# Side-chain changes in a minibinder for a Tir chaperone family protein

The target was a Tir chaperone family protein from Desulfovibrionaceae. Its site consisted of an exposed β-strand edge, with hydrophobic side chains from a helix and neighbouring strands close by. Nothing was tested at the bench: the structures and the effects on binding were all computed.

Target sequence: MQDAFGSLMRGVGERLLQGELSIDNGVSVVIGIDDMLVSAYHLEGPDQVLLYTEVAPLPAEGRQALYAALLEGQTFFRDTAGATLSVNAEAGSVLLQMVLPLRLLDVEVMLRILENFVQVGRHWRAVCSRLAGQQQDSGTGAASGDEAAPPLPPGAMLRV

Starting binder sequence: RTIFIVDVDDGRAIVEAEGGRSATTELLDRRDDPEYVDYVFRVRLSGSSTWHRVPARFRAPHR

Predicted structure:
Amino acid sequence: MQDAFGSLMRGVGERLLQGELSIDNGVSVVIGIDDMLVSAYHLEGPDQVLLYTEVAPLPAEGRQALYAALLEGQTFFRDTAGATLSVNAEAGSVLLQMVLPLRLLDVEVMLRILENFVQVGRHWRAVCSRLAGQQQDSGTGAASGDEAAPPLPPGAMLRV
Amino acid sequence: RTIFIVDVDDGRAIVEAEGGRSATTELLDRRDDPEYVDYVFRVRLSGSSTWHRVPARFRAPHR
């Protein structure tokens, strides 16, 4: 018999893949959606689900501007839809993370959260790419002065 | 469009992909601690030249 996390993630996976799955016996599940990998970990003690994804590598230069953008973008979660941005210095990457109580999740809620999480992740990947291009640009790069970041999900418009 | 899910069975990556696509997997790293085993796999779906680096954590085999 699967536990609640396993049952939830099986249901999510079956909806995403439109078919039966044999997911079994894990404290984590990794979902690939195009070039985004979203990891779901079960934090058993607090009975929470941690979602995370690597947004972008840390650039060699321009990190101060990047860090400022990351910190400003998560002020009151305006540009992160309730997720947090951080840097994994050991791996050299920017992370997007979110923690959710397992007891509040069902398949429909998780699918909606996952969709928003991926959209936020793609937005911040575009932001990180633009900032990196500005440091390396000898004139005009692929992401010149115009950013084409995808629209943020509705939750990103929260106000205090 | 590419959707896939990675799980672990007996130290091996189990990949379920949209459309029933097969996958090639390789174990890159394994770290054990008393409660968990942390894996890093790489995964390539059939018809793609892209490798995905997949970290995954699972319960250690004993209780």
């Amino acid at each position: 018999m699967q536990d609640a996390f396993g049952s939830l993630m099986r249901g999510v996976g079956e909806r995403l893949l439109q078919g039966e799955l044999s997911i079994d016996n894990g404290v984590s599940v990794v979902i690939g959606i195009d070039d985004m990998l979203v990891s779901a970990y079960h934090l058993e003690g607090p009975d929470q689900v941690l979602l995370y994804t690597e947004v972008a590598p840390l650039p060699a230069e321009g990190r101060q501007a990047l860090y400022a953008a990351l910190l400003e973008g998560q002020t009151f979660f305006r540009d992160t839809a309730g997720a947090t941005l951080s840097v994994n210095a050991e791996a050299g990457s920017v992370l997007l993370q979110m923690v959710l109580p397992l007891r509040l999740l069902d398949v429909e809620v998780m699918l909606r959260i996952l969709e928003n999480f991926v959209q936020v992740g793609r937005h911040w990947r575009a932001v990180c790419s633009r900032l990196a291009g500005q440091q390396q640009d000898s004139g005009t790069g692929a992401a010149s002065g115009d950013e084409a970041a995808p629209p943020l999900p509705p939750g990103a418009m929260l106000r205090v | 469009r590419t959707i896939f899910i990675v799980d672990v069975d007996d130290g091996r990556a189990i990949v379920e992909a949209e459309g029933g696509r097969s996958a090639t997997t390789e174990l890159l790293d394994r770290r054990d601690d008393p409660e968990y085993v942390d894996y890093v796999f790489r995964v390539r779906l059939s018809g793609s030249s892209t490798w995905h680096r997949v970290p995954a954590r699972f319960r250690a085999p004993h209780r």

The 63-residue binder laid its first strand along that edge. Its Thr2, Phe4 and Val6 formed backbone hydrogen bonds with target Asp34, Gly32 and Val30, respectively, while its Ile3 and Ile5 rested against target Leu17 in the helix. The binder's fifth strand met target Val27, Val30, Leu37 and Tyr41. Each candidate was made from the best design so far and compared with it, and all changes were in the binder.

1. Ile5→Ala, in the first strand, left predicted binding about the same. Isoleucine had packed against target Gly13 and Leu17, whereas alanine only grazed Leu17 and the target strand. Binder Glu18 gained a contact with Leu17, which may have offset the loss. The starting design was retained.

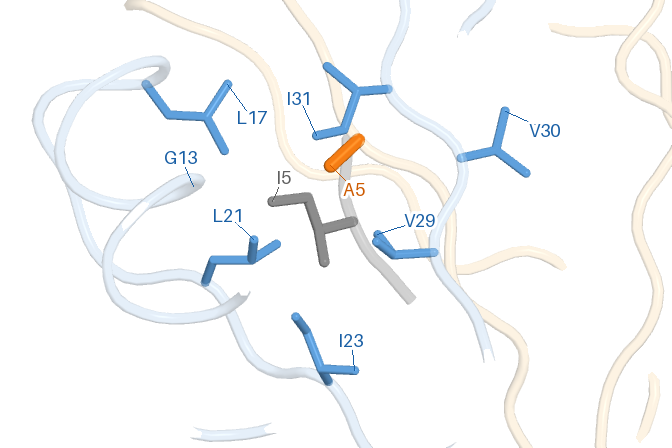
Ile5→Ala near target Gly13, Leu17 and Ile31, with the old side chain gray, the new one orange and target residues blue. Each close-up shows one of several predicted models, with close polar atoms joined by dashes; the description keeps to bonds found in a majority of the models.

2. Thr2→Ser, in the loop before that strand, made no appreciable difference to predicted binding. Both residues bonded to target Asp34 through the backbone, which probably explains why threonine's methyl group was dispensable. Thr2 stayed.

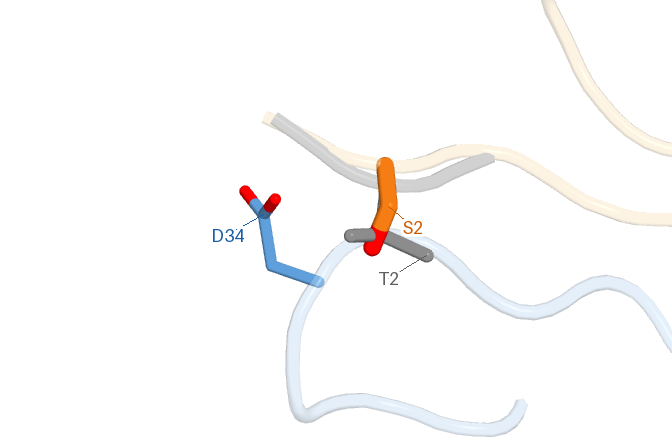
Thr2→Ser beside target Asp34.

3. Glu18→Leu in a loop and Arg57→Val in the fifth strand together made predicted binding stronger. Glutamate had scarcely reached target Leu17, but leucine settled against Leu17 and Gln18, giving the helix a nonpolar partner. Valine, a β-branched residue well suited to strands, kept arginine's backbone hydrogen bond to target Ser28 and its contact with Tyr41, and lay against Pro154 in place of Val27. This comparison could not divide the credit, and both changes were carried forward.

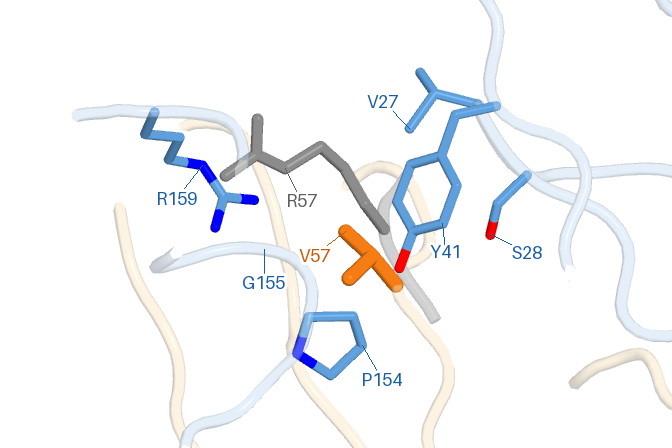
Arg57→Val among target Val27, Ser28, Tyr41 and Pro154.

4. With Val8→Ser, in the first strand, predicted binding was far weaker. Valine had only brushed target Asn25, yet the serine variant could not be placed reliably on the target. So slight a contact does not explain the loss; valine may instead have supported the binder's own fold. The change was dropped.

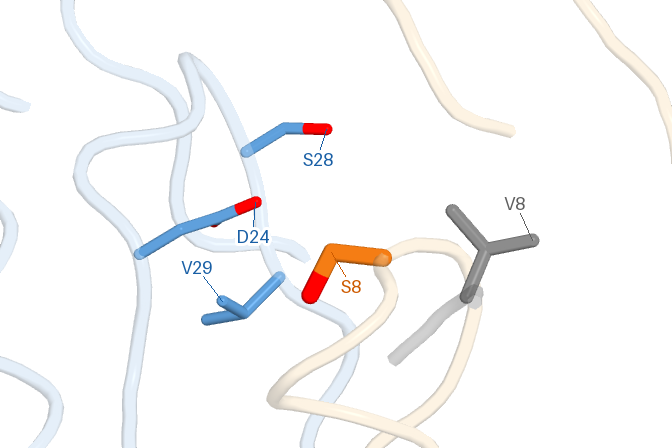
Val8→Ser near target Asp24, Ser28 and Val29.

5. Glu16→Asn, in the second strand, gave stronger predicted binding. Glutamate had leaned on target Leu21 and hydrogen-bonded to Ser22, while asparagine made only glancing contact with Leu17 and Leu21. The contacts do not account for the gain, although removing a charge beside these leucines may have lowered the cost of displacing water. This candidate became the best design so far.

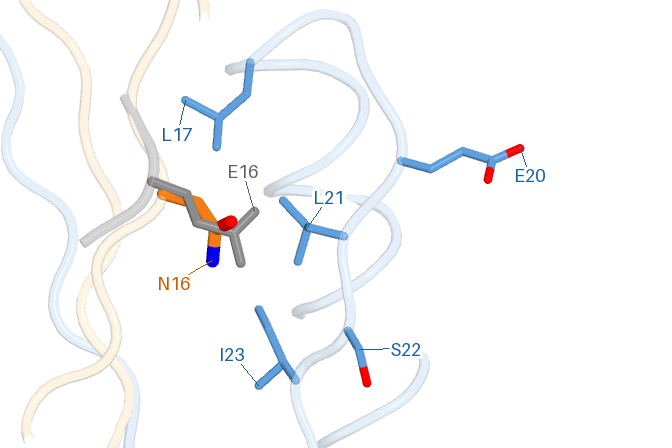
Glu16→Asn beside target Leu17, Leu21 and Ser22.

6. Combining Asp7→Ser in the first strand with Arg53→Pro in the fifth made predicted binding weaker. Serine lost aspartate's hydrogen bond to the backbone of target Asp24, and proline lost arginine's contact with target Pro150. The binder shifted, and its Asp33 and Tyr36 parted from target Arg159. Proline lacks a backbone NH and can distort a strand, but neither change was tested alone. Both were discarded.

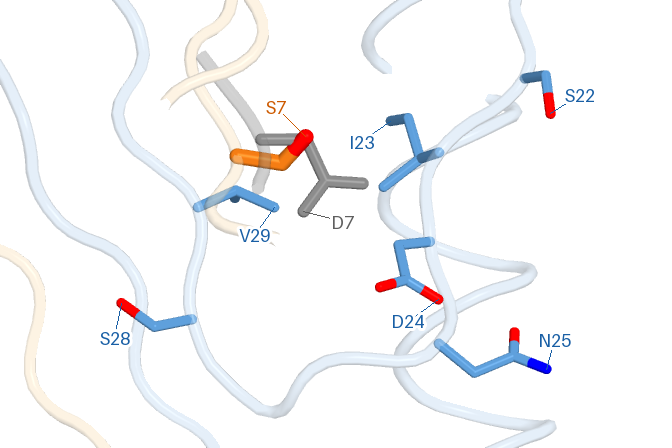
Asp7→Ser near target Ile23, Asp24 and Asn25.

7. Val57→Arg restored the original residue, and predicted binding became weaker. Either side chain allowed the backbone bond to target Ser28 and packing against Tyr41, but with arginine, binder Asp33, Tyr36 and Asp38 lost their contacts with target Arg159. A long, positive side chain may have disturbed that nearby arginine. Val57 was kept, now with evidence that it helped in its own right.

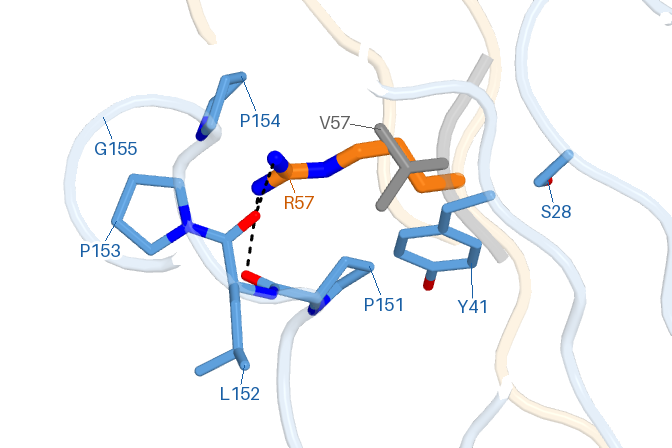
Val57→Arg with target Ser28, Tyr41 and Pro154.

8. Phe4→Met in the first strand and Ala17→Met in the second led to much weaker predicted binding. Met4 preserved the backbone bond to target Gly32 and the contact with Leu37, but no longer covered Gly32 as the ring had. Binder residue 17 hardly touched target Leu17 in either form, though added bulk there could have strained the fold. Either change might have been responsible, and neither was kept.

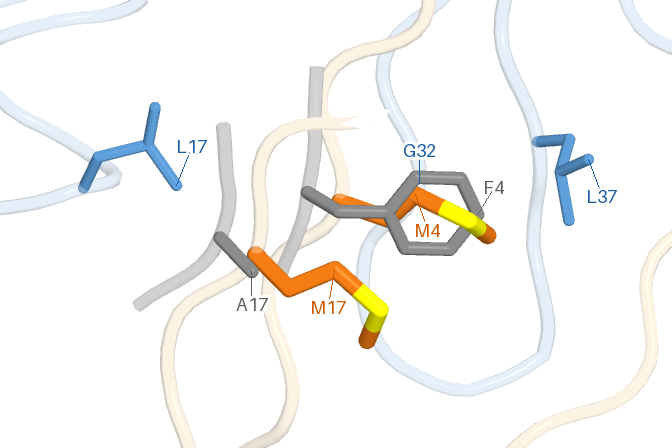
Phe4→Met and Ala17→Met with target Leu17, Gly32 and Leu37.

9. After Asp33→Glu in the third strand and Arg53→Leu in the fifth, predicted binding was essentially unchanged. The salt bridges from binder residues 33 and 38 to target Arg159 disappeared, and residue 53 moved from target Pro150 to Pro151. Those bridges seemed dispensable, unless leucine compensated for them. The pair was not adopted.

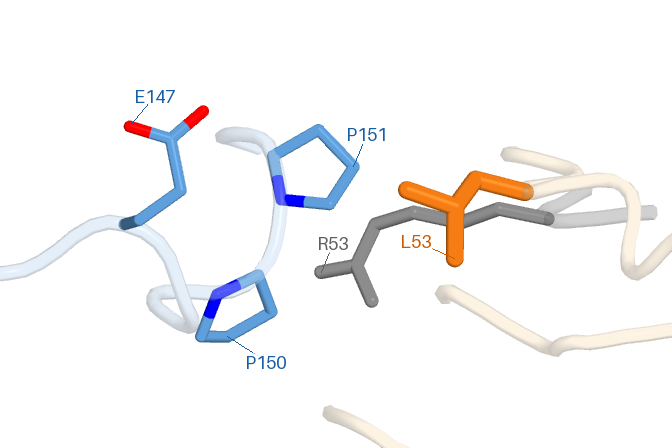
Arg53→Leu near target Glu147, Pro150 and Pro151.

10. Asp9→Glu, in the first strand, had no clear effect on predicted binding. Neither residue made a lasting contact with the target, so a longer side chain of the same charge presumably had little to alter. Asp9 remained.

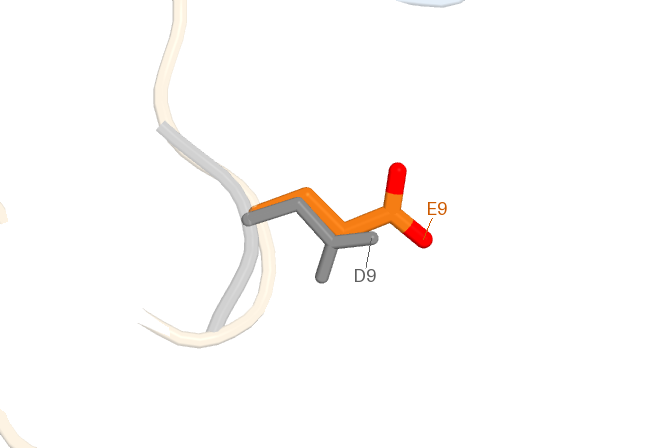
Asp9→Glu, with no target residue close enough to be drawn.

11. Phe4→Ser made predicted binding far weaker. Phenylalanine had covered target Gly32 and Leu37; with serine, no dependable arrangement of the complex emerged. Glycine has no side chain and leaves a hollow on a sheet that a large neighbour can fill. Serine was probably too small and polar for that role, and Phe4 was retained.

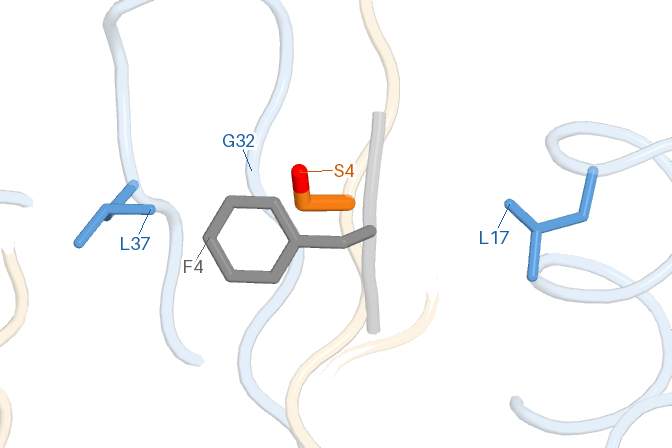
Phe4→Ser with target Leu17, Gly32 and Leu37.

12. Ile3→Asp in the first strand, with His52→Asn in the fifth, produced much weaker predicted binding. Isoleucine had packed against target Leu17. Aspartate instead sat near the like charge of target Asp34 and bonded to the Gly32 backbone, while binder Arg1 took over Thr2's pairing with Asp34, suggesting that the strand had slipped by a residue. Binder residue 52 lost only a faint contact with Asp34. The geometry cast suspicion on Asp3 without isolating it, and both changes were rejected.

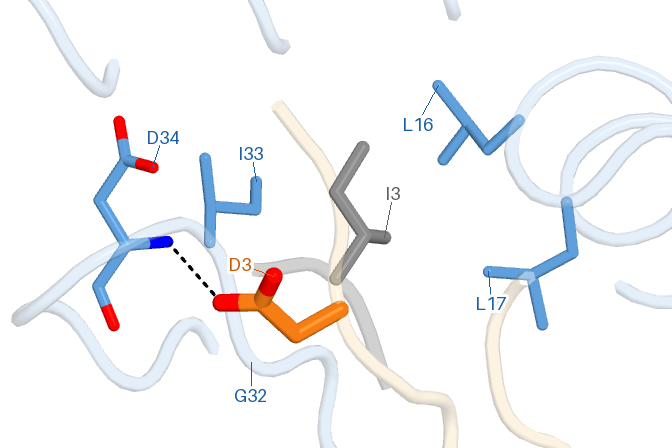
Ile3→Asp near target Leu17, Gly32 and Asp34.

13. With Ala56→Leu, in the fifth strand, predicted binding was far stronger. Alanine had made no persistent contact, whereas leucine reached target Ser28, Val29 and Val30. Burying this largely nonpolar stretch beside the paired strands probably outweighed the contacts lost between binder Arg53 and target Pro150, and between binder Arg59 and target Val27. Leu56 joined the best design so far.

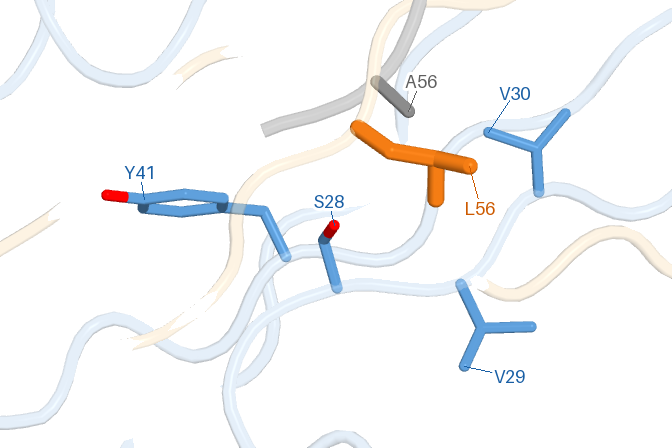
Ala56→Leu with target Ser28, Val29, Val30 and Tyr41.

14. Asn16→Val resulted in far weaker predicted binding. Asparagine by now rested against target Leu21, and valine touched both Leu21 and Leu17. Elsewhere, however, binder Ile3 lost target Leu17, and binder Asp7 lost a hydrogen bond to target Asn25. Valine may have crowded the helix and unsettled the first strand, though the contacts did not clearly explain so large a loss. Asn16 was kept.

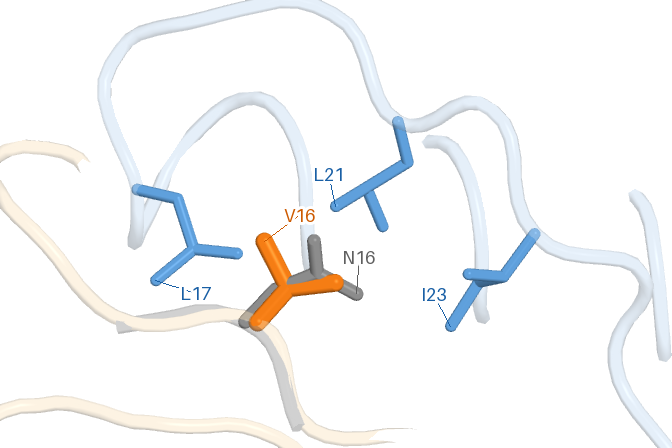
Asn16→Val beside target Leu17, Leu21 and Ile23.

15. Phe4→Leu left predicted binding roughly level. Leucine gave up the contact with target Leu37 but still bonded to and packed against Gly32. Read alongside the serine and methionine candidates, this suggested that covering Gly32 mattered more than having an aromatic ring or reaching Leu37. Phe4 stayed in place.

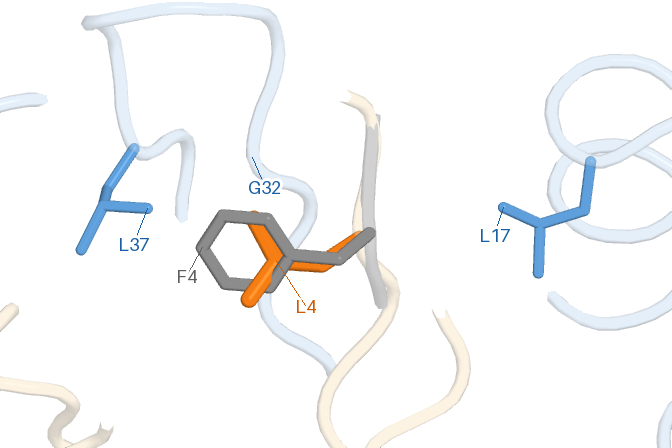
Phe4→Leu with target Leu17, Gly32 and Leu37.

16. When Asp7→Ser was paired with Asp33→Glu, predicted binding held steady. Serine lost the hydrogen bond to target Asn25, and glutamate merely skimmed target Arg159 where aspartate had formed a salt bridge. Neither polar contact appeared essential. This made proline the likelier cause of the loss in candidate 6, although the surrounding sequence differed. Neither change was carried forward.

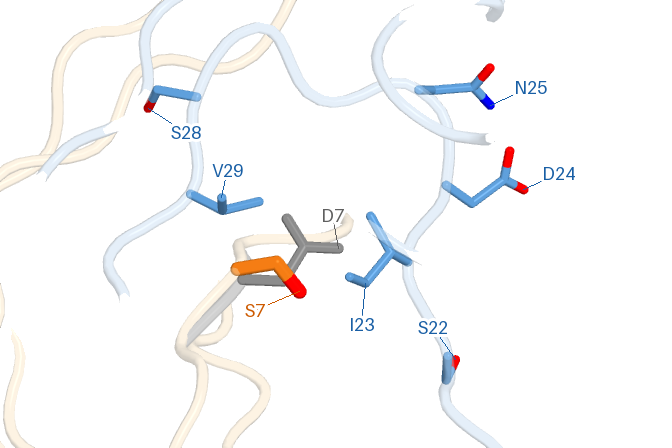
Asp7→Ser near target Ile23, Asn25 and Val29.

The best design overall was candidate 13, which carried Glu16→Asn, Glu18→Leu, Ala56→Leu and Arg57→Val. Its predicted binding was far stronger than that of the starting design, and its interface was modelled with confidence.

Final binder sequence: RTIFIVDVDDGRAIVNALGGRSATTELLDRRDDPEYVDYVFRVRLSGSSTWHRVPLVFRAPHR

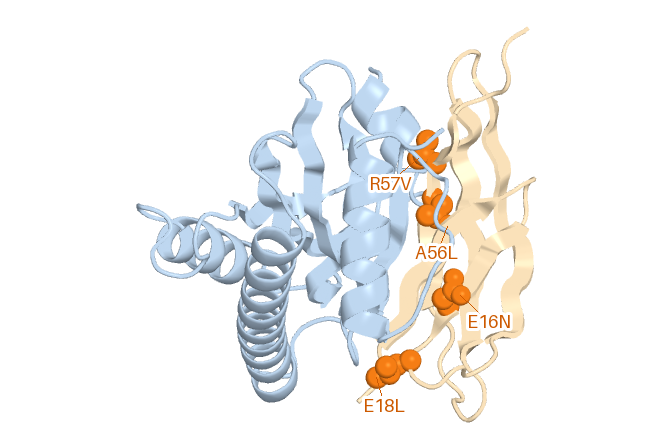
The final complex, with the target pale blue, the binder pale orange and the side chains that differ from the start as orange spheres.

For this target, the predictions favored a strand paired through binder positions 2, 4 and 6 with target Asp34, Gly32 and Val30, with nonpolar packing around it. Position 4 called for a hydrophobic side chain able to cover Gly32, either phenylalanine or leucine. Leucine at 56 was favored against target Ser28 to Val30, and valine was preferred to arginine at 57, beside target Tyr41. Facing target Leu17, isoleucine at 3 and leucine at 18 appeared suitable, though neither was varied alone. At 16, neutral, polar asparagine outperformed both glutamate and valine, so added hydrophobicity did not help everywhere.

The predictions argued against serine at binder position 4 or 8 and, less certainly because they came in pairs, against aspartate at 3, proline at 53 and methionines at 4 and 17. The changes tried at positions 2, 5 and 9 were tolerated, and the polar contacts from 7 and 33 seemed to matter less than the packing beside the paired strands.